# Side-chain changes in a minibinder for a DUF447 family protein

The target is a DUF447 family protein from Haloquadratum, possibly a single domain: MTDTSTAWPVGLRGVTESIVTTHGPNDRWNAAALGLHAPDPHPGQKSDHTSDNKNVDSTQDSSKSYDSGTTAVKTSTEAKSGAESTNRSIITATTWGNTRTRRNFHREGGGVIQFVSDPRAFVAAATTIYEVDEPVLDTAHAWAEVTAERLEQGERGGTQWEQWAIQPVETGVIDRTVPTINRGFAAVIDATVAASRLNVASYDTDTLLDRLRYFAETVDRCGGPREQAAFAQLDSVTEWRSQVDEPEAIPVFDE

The starting design is a 65-residue minibinder: MDEFGFDDEEREDVQRRLDAAAEEYAGDADAKYEGLKEAFLDFLHEHGLVLNKGVDEWVDEYLAQ

Here is the predicted structure of the unmutated complex.
Amino acid sequence: MTDTSTAWPVGLRGVTESIVTTHGPNDRWNAAALGLHAPDPHPGQKSDHTSDNKNVDSTQDSSKSYDSGTTAVKTSTEAKSGAESTNRSIITATTWGNTRTRRNFHREGGGVIQFVSDPRAFVAAATTIYEVDEPVLDTAHAWAEVTAERLEQGERGGTQWEQWAIQPVETGVIDRTVPTINRGFAAVIDATVAASRLNVASYDTDTLLDRLRYFAETVDRCGGPREQAAFAQLDSVTEWRSQVDEPEAIPVFDE
Amino acid sequence: MDEFGFDDEEREDVQRRLDAAAEEYAGDADAKYEGLKEAFLDFLHEHGLVLNKGVDEWVDEYLAQ
Repeated sequence: MTDTSTAWPVGLRGVTESIVTTHGPNDRWNAAALGLHAPDPHPGQKSDHTSDNKNVDSTQDSSKSYDSGTTAVKTSTEAKSGAESTNRSIITATTWGNTRTRRNFHREGGGVIQFVSDPRAFVAAATTIYEVDEPVLDTAHAWAEVTAERLEQGERGGTQWEQWAIQPVETGVIDRTVPTINRGFAAVIDATVAASRLNVASYDTDTLLDRLRYFAETVDRCGGPREQAAFAQLDSVTEWRSQVDEPEAIPVFDE
Repeated sequence: MDEFGFDDEEREDVQRRLDAAAEEYAGDADAKYEGLKEAFLDFLHEHGLVLNKGVDEWVDEYLAQ
């Protein structure tokens, strides 16, 4: 049945960052970051070794959704269930804490995934309350209307988490472009992850601040105007620089 | 109080957290301020918000009520 259903409008591998819009009780759409975790297409061995699901979940946990942050060393899925061997094509996402995305998934059973190339939209969705009147953002290149069905739940460091099966039911492609790799864009994404973990007791603040300084340098060297504007917005809302003593002059490295 | 777009569930949660912190640190003004700040940051984190700008202003408004 699901084999004949709607396919994703883009290739998904590892963790693909997206923006999810979910219909709120105020008849508006909340936009938030959501990491989409693909099953390992490269199991290395036959599926009869599925009892070693650590490789899948630990990798996915370390690149978690930005709805809420918690430790990348989460062990909350204590049931390394054999169910993973039966759902290898399923895309999953994790919600951390009691975000609007989590609440709207429970109330509405799904939302609309957008794939964007505008880092400014991503930072807004990842860091602030961001509501829109339409489910598909103007900056989207592709979208998928999805169902979200909860697979499991747990707790890590006092934070509730839920894992969701995300399945497309209708999709659209707005703009087909040749994919490129902008290193500044990737640095913006990773900076939002590091920033979301600041002031979380299970994370080392000094390590996170060092990462943010590194990502800031990467955006300066490799980002275009949009990446630089997105990082400036991250600076403004998080004020992470105020937690850093005067930084040492750090040599600029050629790639 | 207008909370810059918090919804009803978020407003109830932040009020509960701040009230609990204020009770925990009653009688120690410096500890109370820091406890409220920590509670507000925990609230933001619980709801997936990555904000530090304006935290001191929120705590000041709570204390002024």

The site on the target includes a basic pair, Arg100 and Arg103, beside a loop bearing Asn98. It also takes in Thr127 to Ile129, the region from Ala195 to Val200, and Ser236 to Glu239. All structures and outcomes are computed rather than measured, with each effect judged by comparing predicted interfaces.

## Round 1: Glu10 to Asp and Lys53 to Arg

Binder Glu10, which forms salt bridges with target Arg100 and Arg103, becomes Asp. Binder Lys53, which contacts target Val237 and Glu239, becomes Arg. Predicted affinity falls.

The bridges persist and Arg53 adds a hydrogen bond to target Ser236, but binder Glu9 and Glu46 lose contacts with target Asn98. These losses may outweigh the gain, though this round cannot separate the mutations.

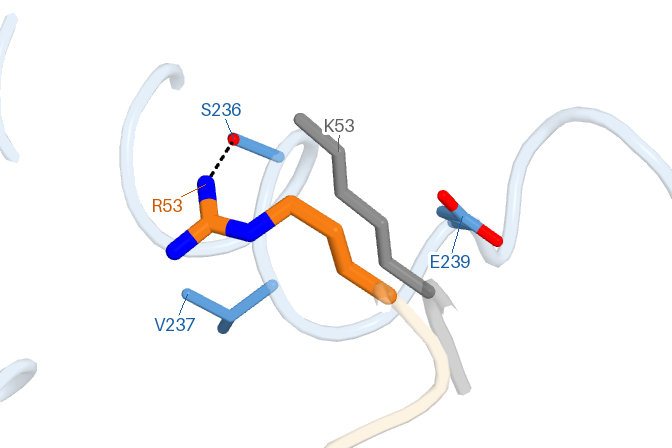
Lys53 to Arg near target Ser236, Val237 and Glu239, with the old side chain gray, the new orange and target residues blue. Only one of the repeated predictions is pictured each time, with dashes for its possible hydrogen bonds; a bond that most other predictions lack is treated as absent in the text.

## Round 2: Glu46 to Arg and His47 to Asn

In the binder's second helix, Glu46 and His47 both hydrogen-bond to the backbone of target Asn98, and His47 also bonds to target Arg103. With Arg and Asn in their places, the variant scores below the start.

Arg46 keeps a backbone bond to Asn98 and reaches target Gly158, but Asn47 makes only glancing contact. Looser packing around Asn98 may be responsible.

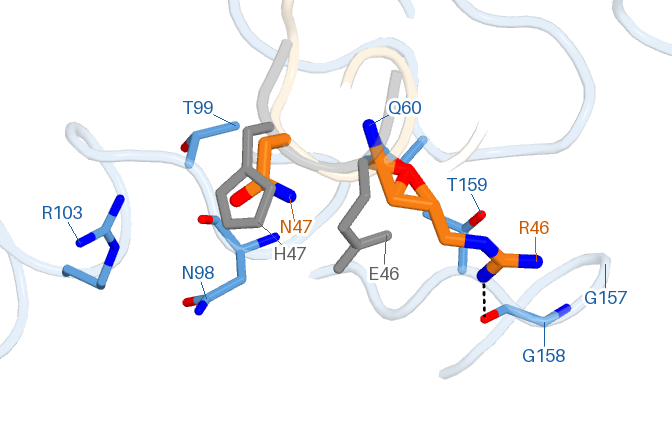
Glu46 to Arg and His47 to Asn near target Asn98, Arg103 and Gly158.

## Round 3: Val50 to Ile

Val50, in a binder loop, shares a backbone hydrogen bond with target Thr127 and nestles against Thr127, Ala195 and Ser196. Ile leaves predicted affinity about the same, so Val stays.

The extra carbon reaches target Thr238, while packing against target Asn98 is lost elsewhere, possibly offsetting it.

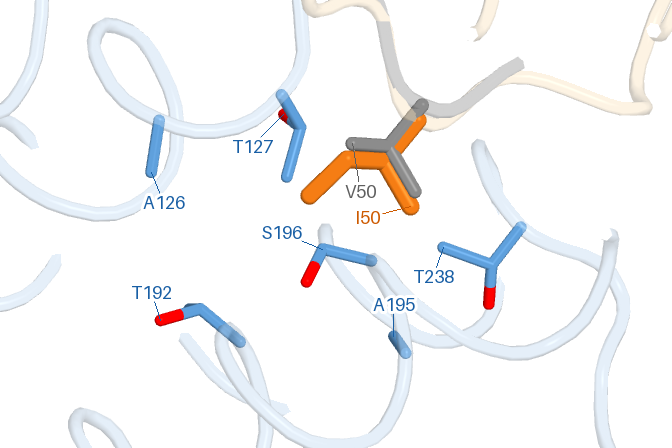
Val50 to Ile among target Thr127, Ala195, Ser196 and Thr238.

## Round 4: Glu10 to Gln and Leu49 to Phe

Binder Glu10, paired with the target arginines, becomes Gln, and binder Leu49, resting against target Thr128 and Ile129, becomes Phe. Predicted affinity falls sharply.

No reliable bound arrangement emerges. Lost charge, crowding by the ring, or both could be the cause.

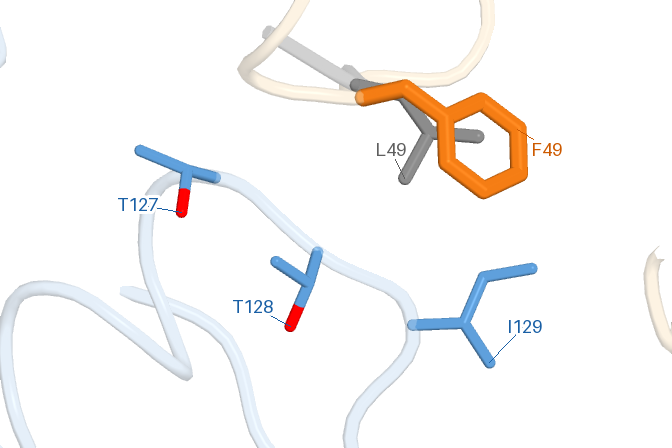
Leu49 to Phe, overlaid on the earlier pose, near target Thr127, Thr128 and Ile129.

## Round 5: Glu10 to Asp

Glu10, which reaches target Arg100 and Arg103 from the binder's first helix, is now shortened on its own. The variant scores below the start.

Both salt bridges survive, yet the same contacts with target Asn98 vanish as in round 1, so those losses do not require Arg53. The shorter acid may shift the binder as it reaches for the arginines.

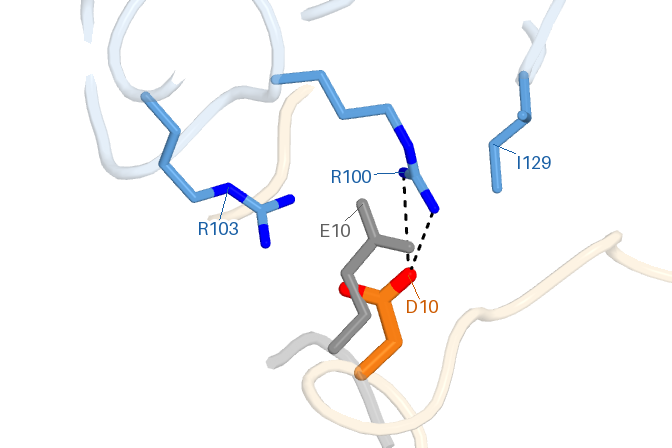
Glu10 to Asp beside target Arg100, Arg103 and Ile129.

## Round 6: Phe6 to Met

Binder Phe6 lies in a loop, against target Ile129. Replacing it with Met is expected to reduce affinity greatly.

Met6 only grazes target Ile129 and Arg100. A flexible chain apparently cannot supply the broad hydrophobic face of the ring.

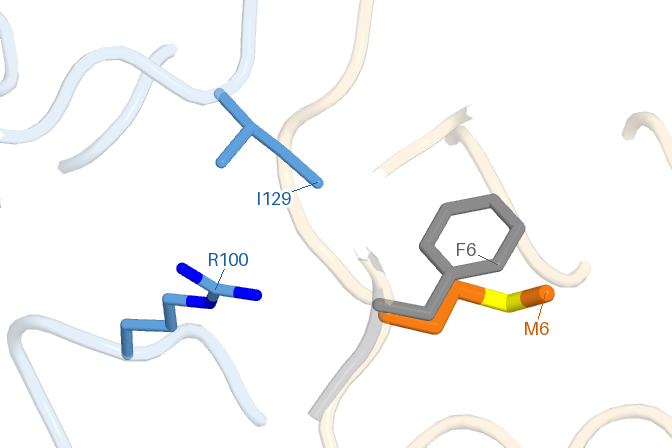
Phe6 to Met beside target Arg100 and Ile129.

## Round 7: Glu46 to Asn

Binder Glu46 lies against target Gly97 and Asn98 and hydrogen-bonds to the latter. With Asn here, predicted affinity rises, and this becomes the best design so far.

Asn46 retains only the backbone-to-backbone bond with Asn98, so the contacts do not explain the gain. A neutral amide may cost less than an acid to withdraw from water.

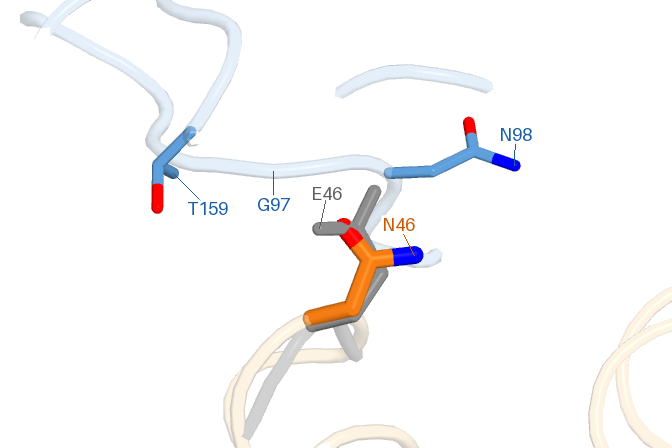
Glu46 to Asn near target Gly97, Asn98 and Thr159.

## Round 8: Leu51 to Pro

In the Asn46 design, binder loop residue Leu51 touches target Thr128 and Val237. The Pro variant scores below that design.

Pro51 hardly meets the target, binder Leu49 loses its contact with Thr128, and binder Val50 loses its backbone bond to target Thr127. Proline's restricted backbone probably distorts the loop.

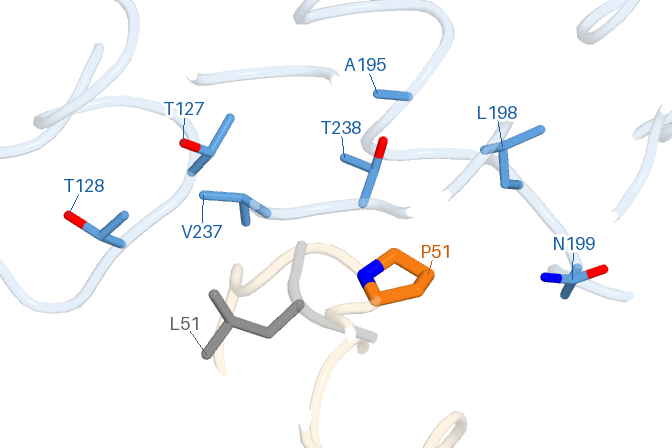
Leu51 to Pro near target Thr127, Thr128 and Val237.

## Round 9: Leu41 to Tyr

Leu41, in the binder's second helix, leans on target Asn199. Predicted affinity is essentially unchanged with Tyr, and Leu is retained.

Tyr41 meets the same residue, and binder Asn52 gains a hydrogen bond to the backbone of target Thr238. There seems to be room for a ring.

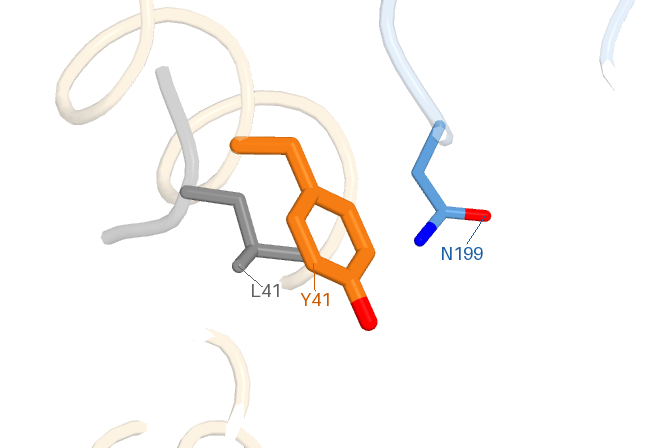
Leu41 to Tyr beside target Asn199.

## Round 10: His47 to Phe

Binder His47 sits against target Asn98 and hydrogen-bonds to its backbone. The Phe variant scores about level with the best design so far and is not kept.

Phe47 gives up the bond but lies against target Asn98 and Arg103, suggesting that ring packing can compensate.

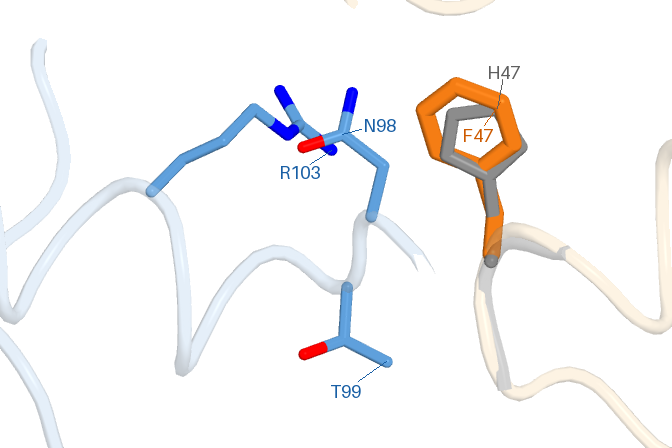
His47 to Phe near target Asn98, Thr99 and Arg103.

## Round 11: Asn46 to Asp

Binder Asn46, bonded through its backbone to target Asn98, becomes the similarly sized Asp. This mutation is expected to reduce affinity.

The backbone bond remains, so contacts offer no explanation. Since both Glu and Asp score below Asn, negative charge is the likely liability.

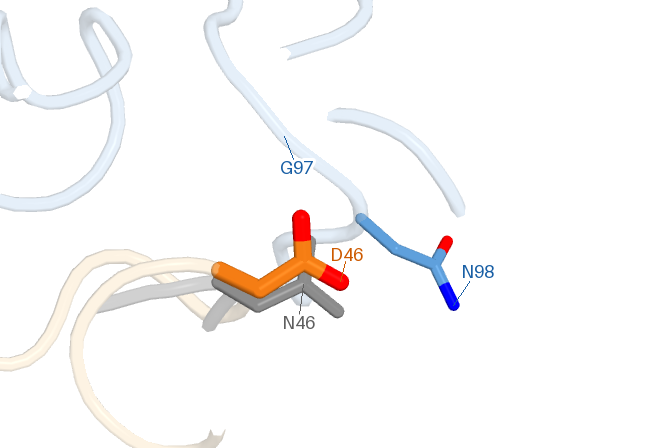
Asn46 to Asp beside target Gly97 and Asn98.

## Round 12: Asp7 to Ser

Binder loop residue Asp7 forms salt bridges with target Arg100 and Arg103. On mutation to Ser, predicted affinity falls steeply.

The binder can no longer be placed with confidence. A small neutral hydroxyl probably cannot replace a carboxylate in holding the arginine pair.

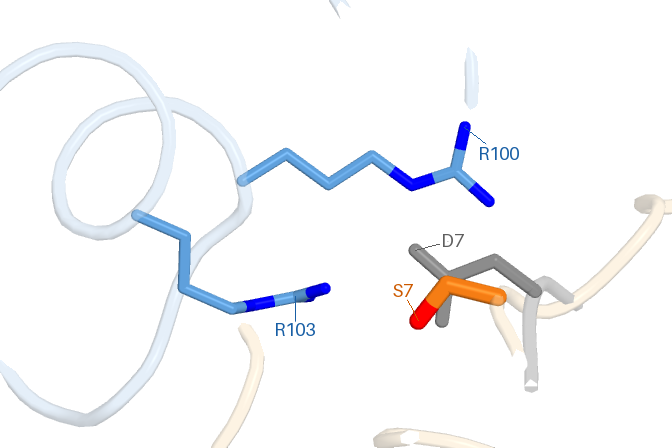
Asp7 to Ser, overlaid on the earlier pose, near target Arg100 and Arg103.

## Round 13: His45 to Ile

His45, in the binder's second helix, rests on target Val200. The Ile variant scores below the best design so far.

Ile45 touches both Val200 and target Asn199, so lost packing is not an evident cause. The site may prefer a flat, polar ring to a branched hydrocarbon.

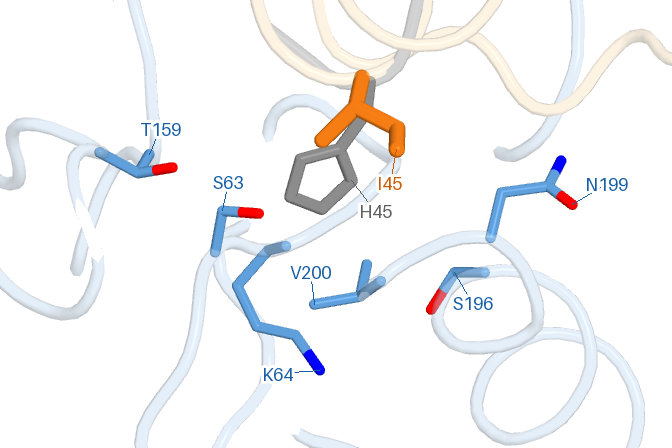
His45 to Ile near target Ser63, Asn199 and Val200.

## Round 14: Asp7 to Tyr

Binder Asp7, the partner of target Arg100 and Arg103, now becomes Tyr. Predicted affinity falls.

Tyr7 lies against target Pro25, Asn26 and Arg100 and hydrogen-bonds to target Asn104, but this position's salt bridges are gone. The new contacts may explain why the penalty is smaller than with Ser.

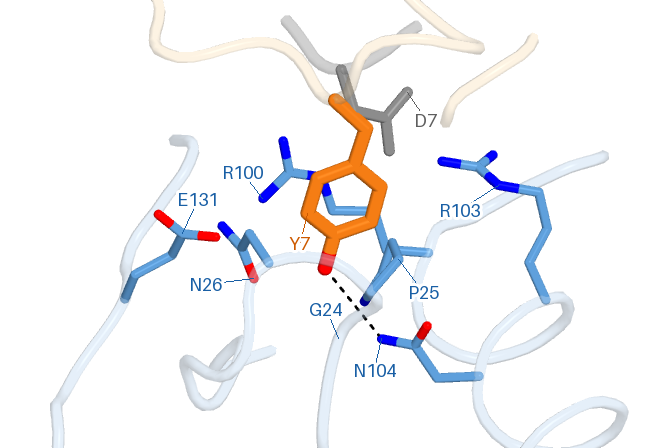
Asp7 to Tyr among target Pro25, Asn26, Arg100, Arg103 and Asn104.

## Round 15: Glu38 to Gln and Leu41 to Phe

In the binder's second helix, Glu38 has no lasting target contact, while Leu41 touches target Asn199. Changing them to Gln and Phe is expected to enhance affinity, and both mutations are carried forward.

Gln38 hydrogen-bonds to the backbone of Asn199, and Phe41 maintains the packing. The indifference to Tyr41 hints that Gln38 matters more, but neither mutation is tested alone.

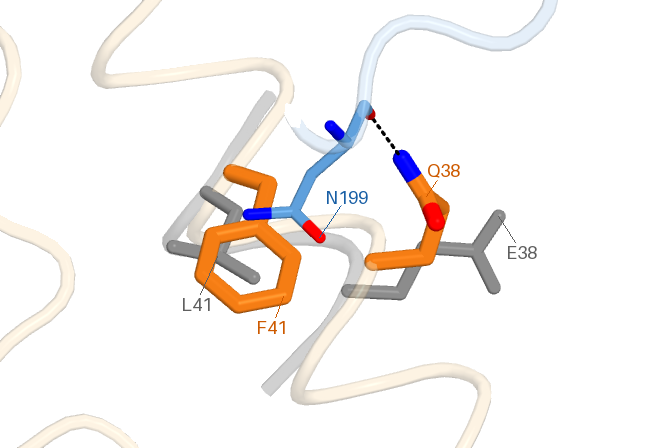
Glu38 to Gln and Leu41 to Phe beside target Asn199.

## Round 16: Gly54 to Tyr

Gly54, in the binder's third helix, only brushes target Glu239. The Tyr variant scores above the best design so far and replaces it.

Tyr54 itself just skims target Ser236. Nearby, binder Asn52 trades packing against target Thr238 for a hydrogen bond to target Asn199, and binder Lys53 settles against target Val237. The benefit may be indirect, since replacing flexible glycine can steady a helix.

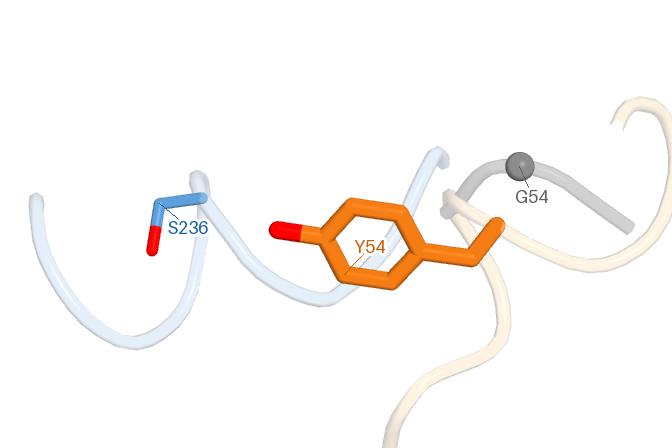
Gly54 to Tyr near target Ser236.

## Round 17: Glu10 to Arg and Leu49 to Asp

Binder Glu10, bridging target Arg100 and Arg103, becomes Arg, and binder Leu49, against target Thr128 and Ile129, becomes Asp. The variant scores far below the best design so far.

Its placement on the target is uncertain. Arg10 probably repels the arginines and Asp49 would put charge into a hydrophobic contact, but their shares cannot be separated.

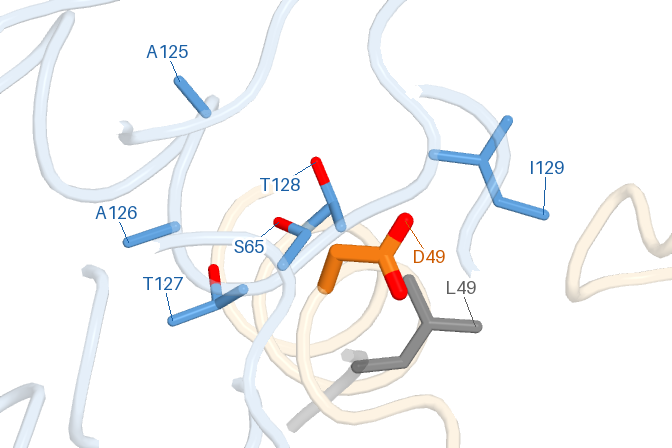
Leu49 to Asp, overlaid on the earlier pose, near target Thr127, Thr128 and Ile129.

## The resulting design

The best design overall comes from round 16: MDEFGFDDEEREDVQRRLDAAAEEYAGDADAKYEGLKQAFFDFLHNHGLVLNKYVDEWVDEYLAQ

It carries Glu38 to Gln, Leu41 to Phe, Glu46 to Asn and Gly54 to Tyr. It scores far above the start, and its interface is predicted with confidence.

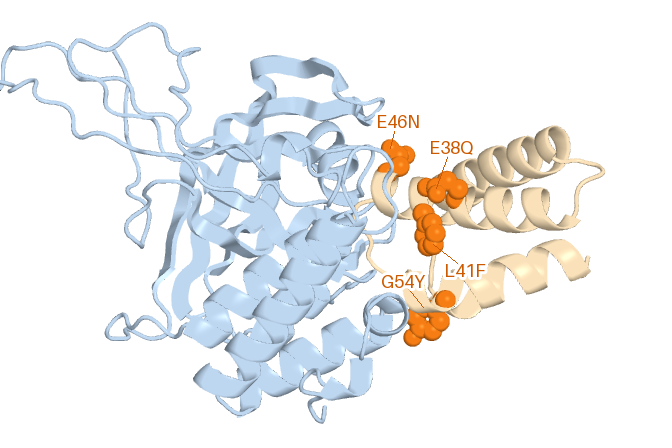
The final complex, with the target pale blue, the binder pale orange and side chains that differ from the start as orange spheres.

## What this target wants from a binder

The predictions favor acids facing target Arg100 and Arg103: Asp at binder position 7 and the longer Glu at 10, with Glu9 alongside. They also favor hydrophobic cover for target Ile129, from the ring of binder Phe6 and probably Leu49, which is changed only in paired mutations.

Beside target Asn98, neutral Asn is preferred at binder position 46, and either His or Phe serves at 47. Around target Asn199 and Val200, the favored binder residues are Gln38 together with Phe41, plus His45. Binder position 50 accepts Val or Ile, 51 prefers Leu to Pro, and 54 prefers Tyr to Gly, next to the backbone bonds that Asn52 and Lys53 make with target Val237.

The predictions argue against removing the binder's charge at 7, shortening the acid at 10, exchanging the rings at 6 and 45 for Met and Ile, placing an acid at 46, or putting proline at 51. Added contacts alone do not ensure higher predicted affinity.